Target, alanine racemase from Bacteroidota (possibly a single domain of it): MLCREKIDDYTILEVNLKAIIDNFNYFRSLLKRDTKIICMVKANGYGIGSYELSKTLQNNGADILAVALADEGVYLRKKGIHLPILVMNTEKYSLNKIFQYNLHPCIYNQNILDATIVETKKQDILHYPIHLKIDTGMHRFGFNPEEIPDVAKILKNQNNVFVQSIFSHLAATADPFLDYFTNQQIKLFIYLSKQLEQLLGYQCQRHILNSAGIERFPDAQFDMVRLGIGLYGISVCTFSHTMGKDRPYGVKPVAVLKTRILQIREIKKGETVGYNRNGILDRDSFVACLPVGYADGLNRHLGNRCCQVFIGGHLCPIIGNICMDSCIIDITDITNKKIVEGDEVEIFGKHITINFLAKKLQTIPYEILTSISQRVKRVYVKI

Starting design, a 63-residue minibinder: MSKFLFDRMNKEDLKEDIKILTGDIKLNIQRVADQGYITEEQERTLIEMFEILEALIIKLIKM

A model of the two together, with the target as the first chain:
Amino acid sequence: MLCREKIDDYTILEVNLKAIIDNFNYFRSLLKRDTKIICMVKANGYGIGSYELSKTLQNNGADILAVALADEGVYLRKKGIHLPILVMNTEKYSLNKIFQYNLHPCIYNQNILDATIVETKKQDILHYPIHLKIDTGMHRFGFNPEEIPDVAKILKNQNNVFVQSIFSHLAATADPFLDYFTNQQIKLFIYLSKQLEQLLGYQCQRHILNSAGIERFPDAQFDMVRLGIGLYGISVCTFSHTMGKDRPYGVKPVAVLKTRILQIREIKKGETVGYNRNGILDRDSFVACLPVGYADGLNRHLGNRCCQVFIGGHLCPIIGNICMDSCIIDITDITNKKIVEGDEVEIFGKHITINFLAKKLQTIPYEILTSISQRVKRVYVKI
Amino acid sequence: MSKFLFDRMNKEDLKEDIKILTGDIKLNIQRVADQGYITEEQERTLIEMFEILEALIIKLIKM
């Protein structure tokens, strides 16, 4: 057991760095030897903390990191991260920071391309790597197919930047019913990237697969893949019929949100708890107050018996309205042990999964993770 | 289906895509059968796949 810093905070997000390494290695095992992995660390590492995540990935064989915004990349550089870093959503007024901190801009339209060339000329920059996004059907960011000849002409008539990679984004890799659309996106990507290379006169690296795509479309690995949600221990590919029934589930959960009981109270039958008296008790009950509320990222819709927490080997409902900084649980049915103030409670983890919470909230696991507030302490472990 | 690719398909491309799309439709029908019901979105997807198939066949015939 390693010497541990004393944890004073009751509510913490525990992050298992070993599980992250295991997930990275699982996805690596699905790839050809020379295929590179771009690890998605945007949004503060999907809520788990981007520096400790990126340091761990850099030390364990990650090839490239990607962030959404320039300032996310600047933060990592200031902390000592030296891997290549892609900025996916380049903003033209951030280009100076992108070049200053040796970040790679992703270029998705004419306006950003022109601004990038102008800024590199101003700084006397030659042969700077850029990554060019093509729209193949997601219709979010990227050049239209018809724009590729004009883009190639602009790029060929200057020496300030070069296209290191060409990429696109698959819209529906997790749904086998939409595989025909996914395959059409891949086919279009192959056509357009070859056209662009021919017009440019040099070879570019290619990447199109996201986490579900790595598992479901192995013939489209090309030169690189973008590993996002699977790195964080969440599988969105659960259709065993279409994935093969004997295929092992290779990802491990990486994050546990947990807290401790601040106060236990006995409440008589007929009394209520919480705002607007919404926590109705129809029997003599024991309730516990937890220092985790919607300002911490515990969505207010999980209250009023919509969801449970795990404590003492039992699932206990959240009762009443969740408050900004606290919530109340009913612990009356825990009869096989005494529950005391200071006892640990799992908000999500092994027993209440992020996927389960996402279903309750009619959302996706990405939102659960990225919604955990900055005020919740992240504690990193290697179990 | 990409209009860009569709407009640029030769006869062999059309034949190959007709074969693949027919197989994809069969797989999706089997998925609905295994599921025991069809969602509104799955129904819309199957209809779209048949419309794409029809467009591919018509273009092939006109060549």
């Amino acid at each position: 057991m390693l010497c541990r810093e004393k944890i004073d905070d009751y509510t913490i997000l525990e992050v298992n760095l070993k599980a992250i390494i295991d997930n990275f290695n699982y996805f690596r095992s699905l790839l050809k030897r020379d295929t590179k992995i771009i690890c998605m660390v945007k949004a503060n590492g999907y809520g788990i903390g981007s520096y400790e995540l990126s340091k761990t990935l850099q030390n364990n064989g990650a090839d490239i990191l990607a962030v959404a915004l320039a300032d996310e990349g600047v933060y990592l550089r200031k902390k000592g991260i030296h891997l290549p870093i892609l900025v996916m959503n380049t903003e033209k007024y951030s280009l100076n920071k992108i070049f200053q901190y040796n970040l790679h801009p992703c270029i998705y339209n004419q306006n950003i391309l022109d601004a990038t060339i102008v800024e590199t000329k101003k700084q006397d920059i030659l042969h700077y790597p850029i990554h060019l996004k093509i729209d193949t059907g997601m219709h979010r960011f990227g050049f239209n197919p018809e724009e590729i000849p004009d883009v190639a002409k602009i790029l060929k008539n200057q020496n300030n930047v070069f296209v290191q990679s060409i990429f696109s984004h698959l819209a529906a890799t997790a749904d086998p019913f939409l595989d025909y659309f996914t395959n059409q996106q891949i086919k279009l990507f192959i056509y357009l990237s070859k056209q662009l290379e021919q017009l440019l006169g040099y070879q570019c690296q290619r990447h199109i697969l996201n986490s579900a795509g790595i598992e479901r479309f192995p013939d489209a690995q090309f030169d690189m893949v973008r590993l996002g949600i699977g790195l964080y221990g969440i599988s969105v590919c659960t259709f065993s019929h279409t994935m093969g029934k004997d295929r092992p589930y290779g990802v491990k959960p990486v994050a546990v949100l947990k807290t401790r009981i601040l106060q236990i109270r006995e409440i008589k039958k007929g009394e209520t708890v919480g705002y607007n008296r919404n926590g109705i008790l129809d029997r003599d009950s024991f309730v516990a107050c937890l220092p985790v509320g919607y300002a911490d990222g515990l969505n207010r819709h999980l209250g009023n018996r919509c969801c449970q927490v795990f404590i003492g080997g039992h699932l206990c409902p959240i009762i009443g309205n969740i408050c900004m900084d606290s919530c109340i649980i009913d612990i009356t049915d825990i009869t096989n042990k005494k529950i005391v103030e200071g006892d640990e409670v799992e908000i999500f983890g092994k027993h209440i999964t992020i996927n389960f919470l996402a279903k309750k909230l009619q959302t996706i696991p990405y939102e659960i993770l990225t919604s955990i507030s900055q005020r919740v302490k992240r504690v990193y472990v290697k179990i | 289906m990409s209009k860009f690719l569709f407009d640029r398909m030769n006869k062999e491309d059309l034949k190959e895509d007709i074969k693949i799309l027919t197989g994809d439709i069969k797989l999706n029908i089997q998925r609905v059968a295994d599921q025991g019901y069809i969602t509104e979105e799955q129904e819309r997807t199957l209809i779209e796949m048949f419309e794409i198939l029809e467009a591919l066949i018509i273009k092939l015939i006109k060549m």

The site spans a target loop, Pro176 to Leu178, the helix from Asp179 to Leu192, and nearby Pro145 and Glu146. The binder's first helix lies against the target's Leu188, Tyr191 and Leu192, while its second and third meet Phe177 and Tyr180. Residues numbered above 63 always belong to the target.

All structures and binding outcomes here are computed predictions, and none has been measured.

## Variant 1: Ile20Glu

Following Ile20Glu, the target is predicted to be bound far more weakly than by the starting design. Ile20, in the binder's second helix, has no steady target contact, and the variant cannot be placed reliably on the target, so contacts do not explain the loss. The starting design remains the current lead.

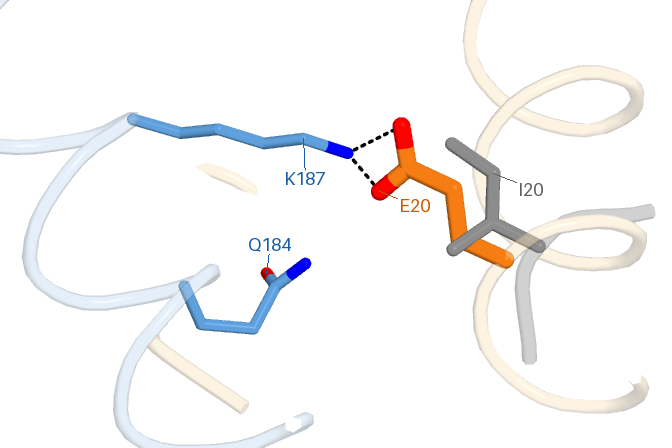
Ile20Glu near target Gln184 and Lys187, with the old side chain gray, the new one orange and target residues blue. Throughout, dashed lines are the polar contacts of just the one model drawn; some don't hold up in repeat predictions, and the text doesn't count them.

## Variant 2: Asp17Glu + Asn28Asp

Given Asp17Glu + Asn28Asp, the model expects diminished binding. Both lie in the second helix. Glu17 keeps aspartate's salt bridge to target Lys187, adds hydrogen bonds to Tyr180 and Gln184, and rests against Tyr180. Binder Met1 and Ile20 also gain contacts. Asp28 still touches target Phe177 but loses asparagine's hydrogen bond to that residue's backbone. This variant alone cannot apportion the effect, and the pair is dropped.

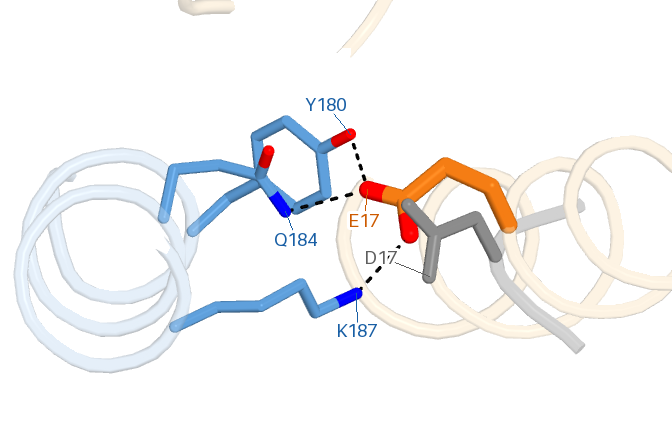
The Asp17Glu half of the pair, with target Tyr180, Gln184 and Lys187.

## Variant 3: Asp17Glu

Asp17Glu alone is predicted to improve binding by a large margin. Glutamate's extra methylene appears to let it hold target Lys187 while also reaching Tyr180 and Gln184 with hydrogen bonds. Binder Ile20 now meets Tyr180, and Glu48 and Met49 meet Phe181. This variant becomes the current lead.

The comparison also assigns the previous loss to Asn28Asp, plausibly because a carboxylate cannot donate a hydrogen bond to the backbone as an amide can.

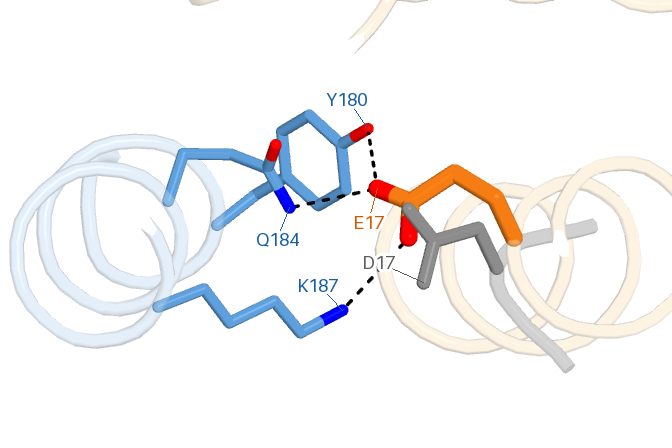
Asp17Glu with target Tyr180, Gln184 and Lys187.

## Variant 4: Leu5Tyr

Leu5Tyr, when placed in the current lead, shifts predicted binding unfavorably. Leu5, in the first helix, lies against target Lys187 and Leu188. Tyrosine keeps both and adds Tyr191, while binder Met1 picks up Asp135, Thr136 and His139. Those gains do not account for the decline, though the larger ring may displace the start of the helix. Leu5 stays.

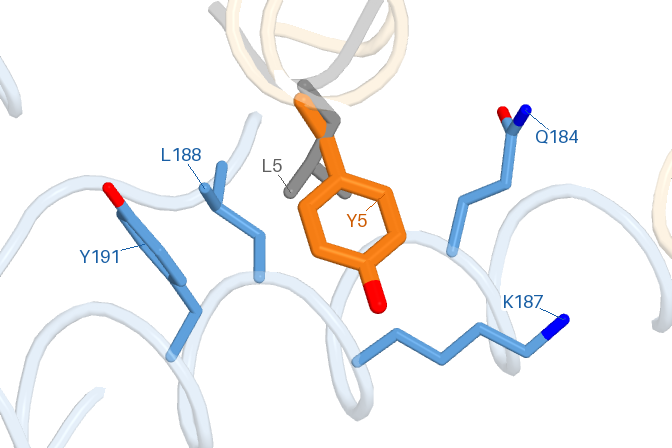
Leu5Tyr with target Gln184, Lys187, Leu188 and Tyr191.

## Variant 5: Glu17Leu

If Glu17Leu is introduced into the binder, binding is expected to weaken sharply. Leucine can form neither the salt bridge nor the hydrogen bonds, and makes no steady target contact. The contacts of binder Ile20 with Tyr180, and of Glu48 and Met49 with Phe181, also disappear. A few new ones, including binder Arg8 against Tyr191, evidently do not compensate. Glu17 stays.

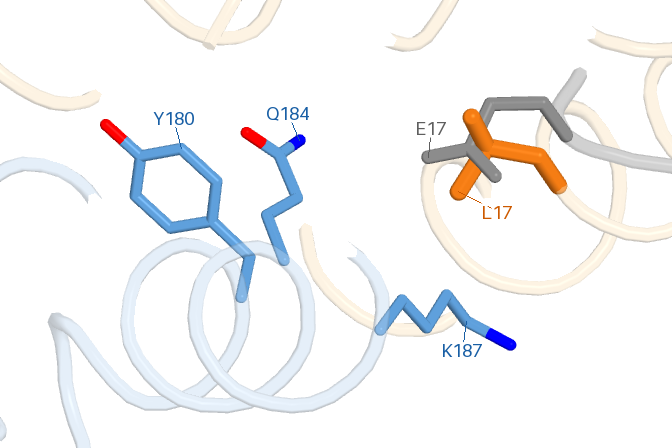
Glu17Leu with target Tyr180, Gln184 and Lys187.

## Variant 6: Leu21Ile + Asp24Tyr

Once Leu21Ile + Asp24Tyr is made, the modelled interaction is strengthened. Both positions are in the second helix and already touch target Tyr180. Ile21 simply keeps that contact, while Tyr24 also covers Asp179 and hydrogen-bonds to Asn183. Replacing a negative charge near Asp179 with a broad ring could help, but neither substitution is tested alone. Both are carried into the new current lead.

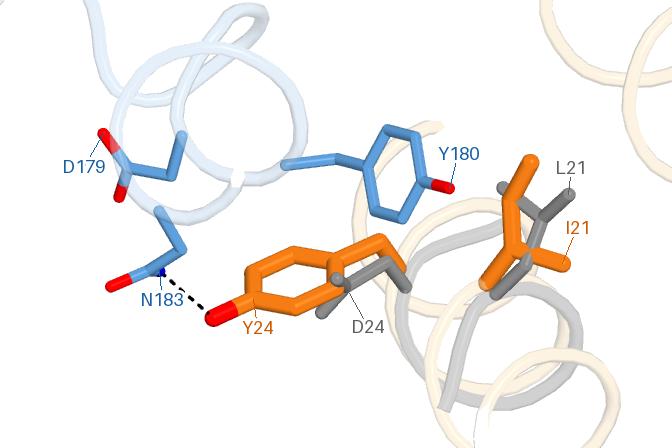
Leu21Ile + Asp24Tyr with target Asp179, Tyr180 and Asn183.

## Variant 7: Glu17Gln

Following Glu17Gln, the target is predicted to be bound much less well than by the current lead. Glutamine has glutamate's length without its charge. It retains only the hydrogen bond to target Gln184, giving up Lys187 and Tyr180, and binder Glu48, Met49 and Ile52 all come away from Phe181. Length alone therefore seems insufficient, and Glu17 is kept.

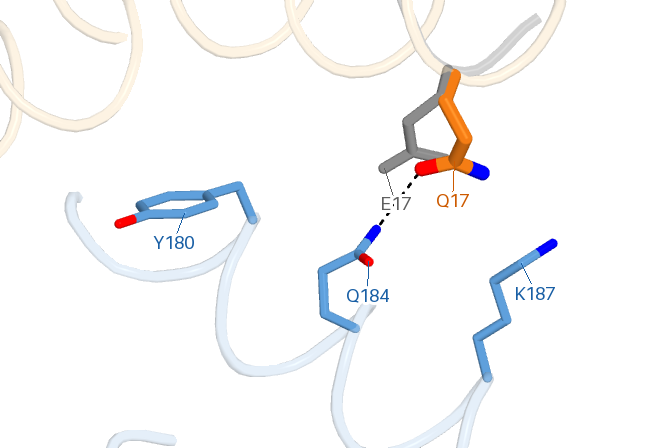
Glu17Gln with target Tyr180, Gln184 and Lys187.

## Variant 8: Met1Trp

Given Met1Trp, the model expects essentially unaltered binding. Methionine at the binder's N-terminus touches target Gln184. Tryptophan lies against Phe181 instead, and binder Leu5 gains Tyr191. A chain end is often mobile, which may be why trading partners matters little. The current lead keeps Met1.

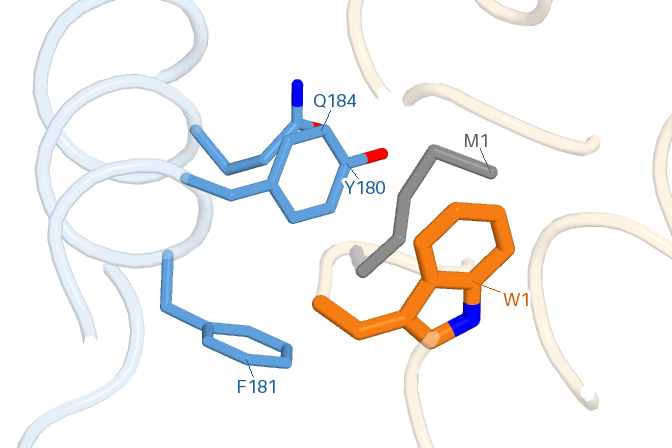
Met1Trp with target Tyr180, Phe181 and Gln184.

## Variant 9: Leu46Ile

Leu46Ile makes little difference to computed binding. In the third helix, either isomer presses against target Phe177, suggesting that this contact needs hydrophobic bulk more than a particular branching pattern. The substitution is not carried forward.

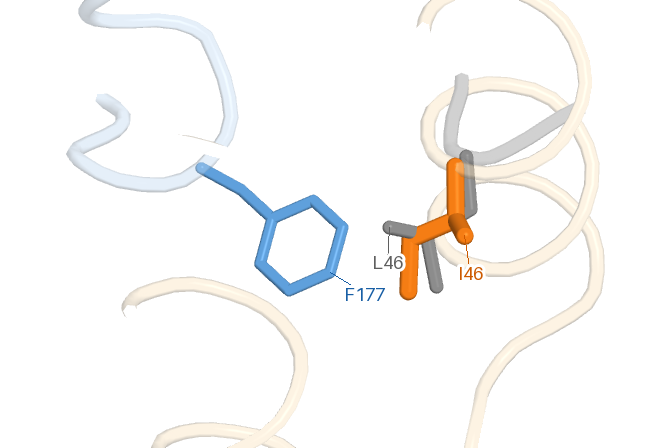
Leu46Ile with target Phe177.

## Variant 10: Tyr24Arg + Arg31Trp

Tyr24Arg + Arg31Trp, when placed in the current lead, shifts predicted binding steeply downward. Arg24 stays against target Asp179 and Tyr180 and loses the Asn183 hydrogen bond, but forms a salt bridge to Asp179 and a hydrogen bond to the Pro176 backbone. Trp31 gives up arginine's own bond to that backbone, keeps touching Pro176 and Phe177, and extends to His241 and Thr242.

Meanwhile, the third helix loses its hold on Phe181. The new loop contacts may tilt the binder, although neither substitution can be blamed individually. Both are discarded.

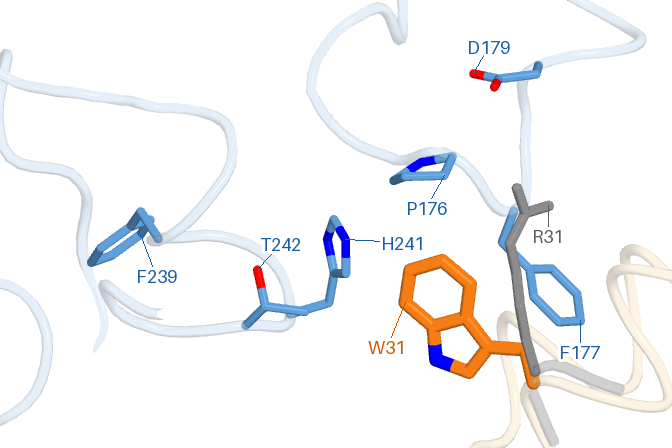
The Arg31Trp half of the pair, with target Pro176, Phe177, Asp179, Phe239, His241 and Thr242.

## Variant 11: Ile52Tyr

If Ile52Tyr is introduced, binding is expected to weaken. Ile52, in the third helix, sits against target Phe181. Tyrosine instead hydrogen-bonds to Gln184, and binder Glu48 and Met49 lose Phe181 too, while Met1 gains Tyr180. The longer side chain seems to trade a shared nonpolar patch for a less useful polar contact. Ile52 stays.

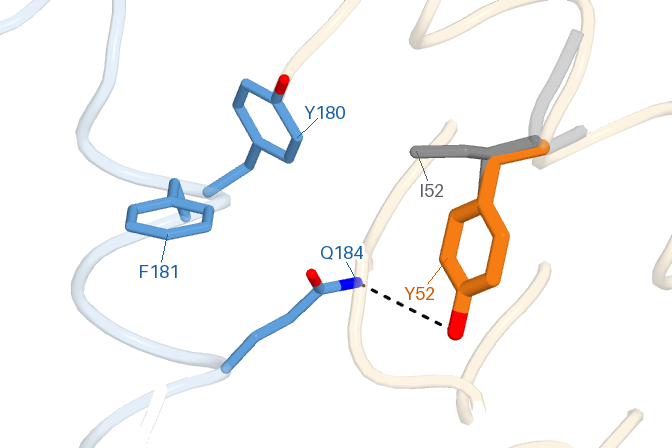
Ile52Tyr with target Tyr180, Phe181 and Gln184.

## Variant 12: Tyr24Phe

Once Tyr24Phe is made, the modelled interaction is about the same as in the current lead. Removing the hydroxyl ends the hydrogen bond to target Asn183, while the ring still covers Asp179 and Tyr180. That bond thus appears dispensable, and whatever this position contributes probably comes from the ring. The current lead retains Tyr24.

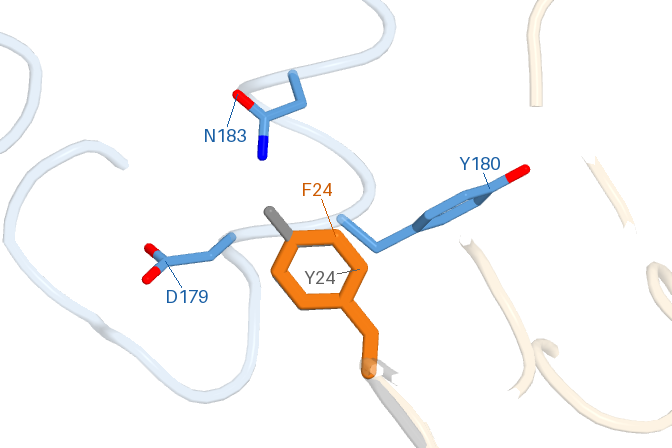
Tyr24Phe with target Asp179, Tyr180 and Asn183.

## Variant 13: Arg31Gln

Following Arg31Gln, the target is predicted to be bound about as well as by the current lead. Arg31, in the second helix, touches target Pro176 and Phe177 and hydrogen-bonds to the Pro176 backbone. The shorter glutamine keeps only Phe177, so neither the charge nor the reach to Pro176 seems essential. The current lead is unchanged.

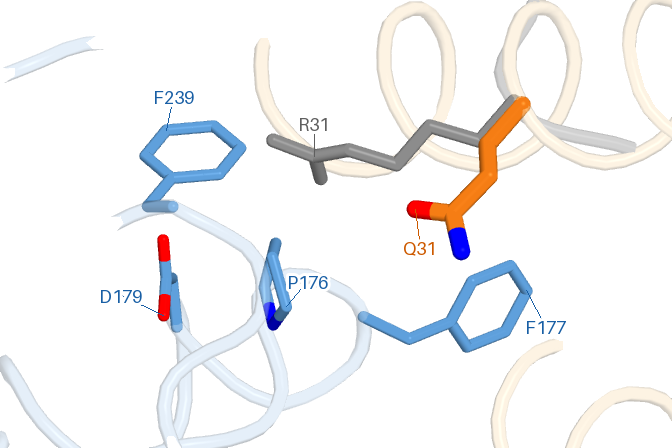
Arg31Gln with target Pro176, Phe177, Asp179 and Phe239.

## Variant 14: Met49His

Given Met49His, the model expects diminished binding. From the third helix, Met49 spans target Tyr180 and Phe181. Histidine touches only Tyr180, and binder Glu48 and Ile52 also leave Phe181, with Ile52 moving onto Tyr180. A flexible, nonpolar chain probably fits these neighboring aromatics better than a rigid, polar ring. Met49 stays.

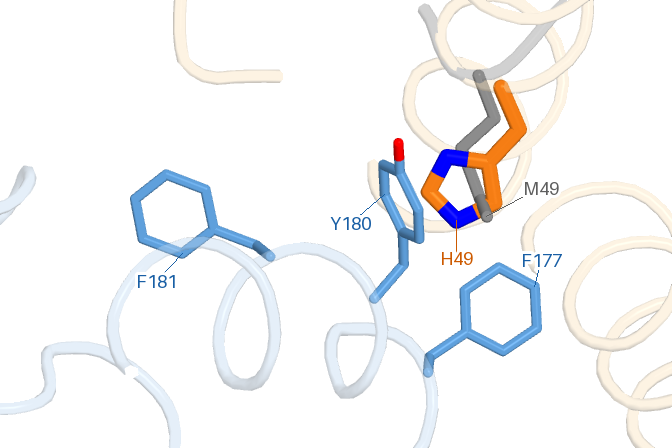
Met49His with target Phe177, Tyr180 and Phe181.

## Variant 15: Phe4Gln + Leu5Phe

Phe4Gln + Leu5Phe is predicted to impair binding. In the first helix, Phe4 lies among target Pro145, Glu146, Leu188, Tyr191 and Leu192, whereas glutamine reaches only Pro145. Phe5 keeps Lys187 and Leu188 and adds Tyr191, while binder Ser2 gains Leu188 and Arg8 hydrogen-bonds to Tyr191.

Vacating a largely hydrophobic patch is a plausible cause. However, a ring at position 5 already fared worse in Leu5Tyr, so either substitution could contribute. Neither is kept.

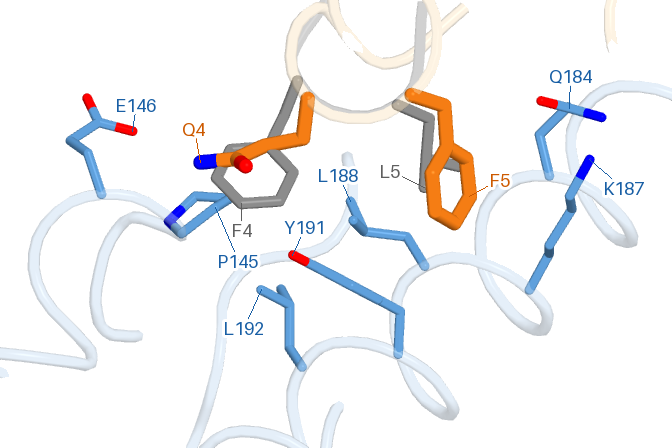
Phe4Gln + Leu5Phe with target Pro145, Glu146, Gln184, Lys187, Leu188, Tyr191 and Leu192.

## Variant 16: Glu17Lys

Glu17Lys, when placed in the current lead, shifts predicted binding very unfavorably. No dependable bound arrangement emerges, so there are no new contacts to read. Reversing the charge would replace the salt bridge to target Lys187 with repulsion, consistent with the losses for leucine and glutamine here. Glu17 stays.

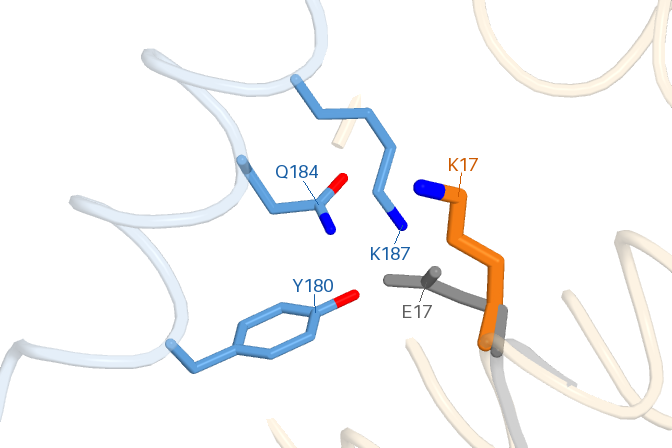
Glu17Lys, laid onto the earlier design's pose, with target Tyr180, Gln184 and Lys187.

## The final design

The best design is variant 6, which carries Asp17Glu + Leu21Ile + Asp24Tyr. It is predicted to bind far better than the starting design, and its interface is modelled with confidence.

Final sequence: MSKFLFDRMNKEDLKEEIKIITGYIKLNIQRVADQGYITEEQERTLIEMFEILEALIIKLIKM

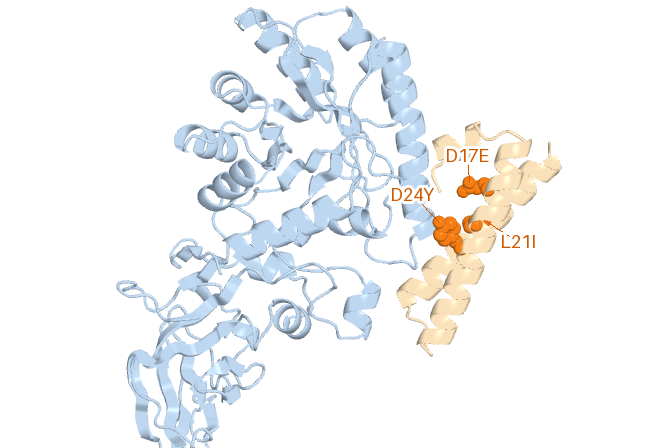
The final complex, with the target pale blue, the binder pale orange and side chains that differ from the start as orange spheres.

## What this target wants

Above all, the predictions favor glutamate at binder position 17, where it has both the charge to pair with target Lys187 and the reach for Tyr180 and Gln184. Aspartate is predicted to be a much weaker option, and leucine, glutamine and lysine are all strongly disfavored.

Around it, the predictions favor nonpolar cover for the target's aromatic residues. Binder Ile20, Ile21 and a ring at 24, either tyrosine or phenylalanine, lie against Tyr180. Met49 and Ile52 hold Phe181, and every variant that loses that patch is predicted to bind worse. At Phe177, position 46 accepts leucine or isoleucine, and position 28 prefers asparagine with its backbone hydrogen bond. Phe4 and Leu5 are the favored pair near Leu188, although Phe4 is never changed alone. Position 1 tolerates tryptophan and position 31 glutamine.

The predictions argue against an acid at 20 or 28, tyrosine at 5 or 52, histidine at 49, and the pairings Tyr24Arg + Arg31Trp and Phe4Gln + Leu5Phe. They give little reward for added contacts that come at the expense of the central ones with Tyr180, Phe181 and Lys187.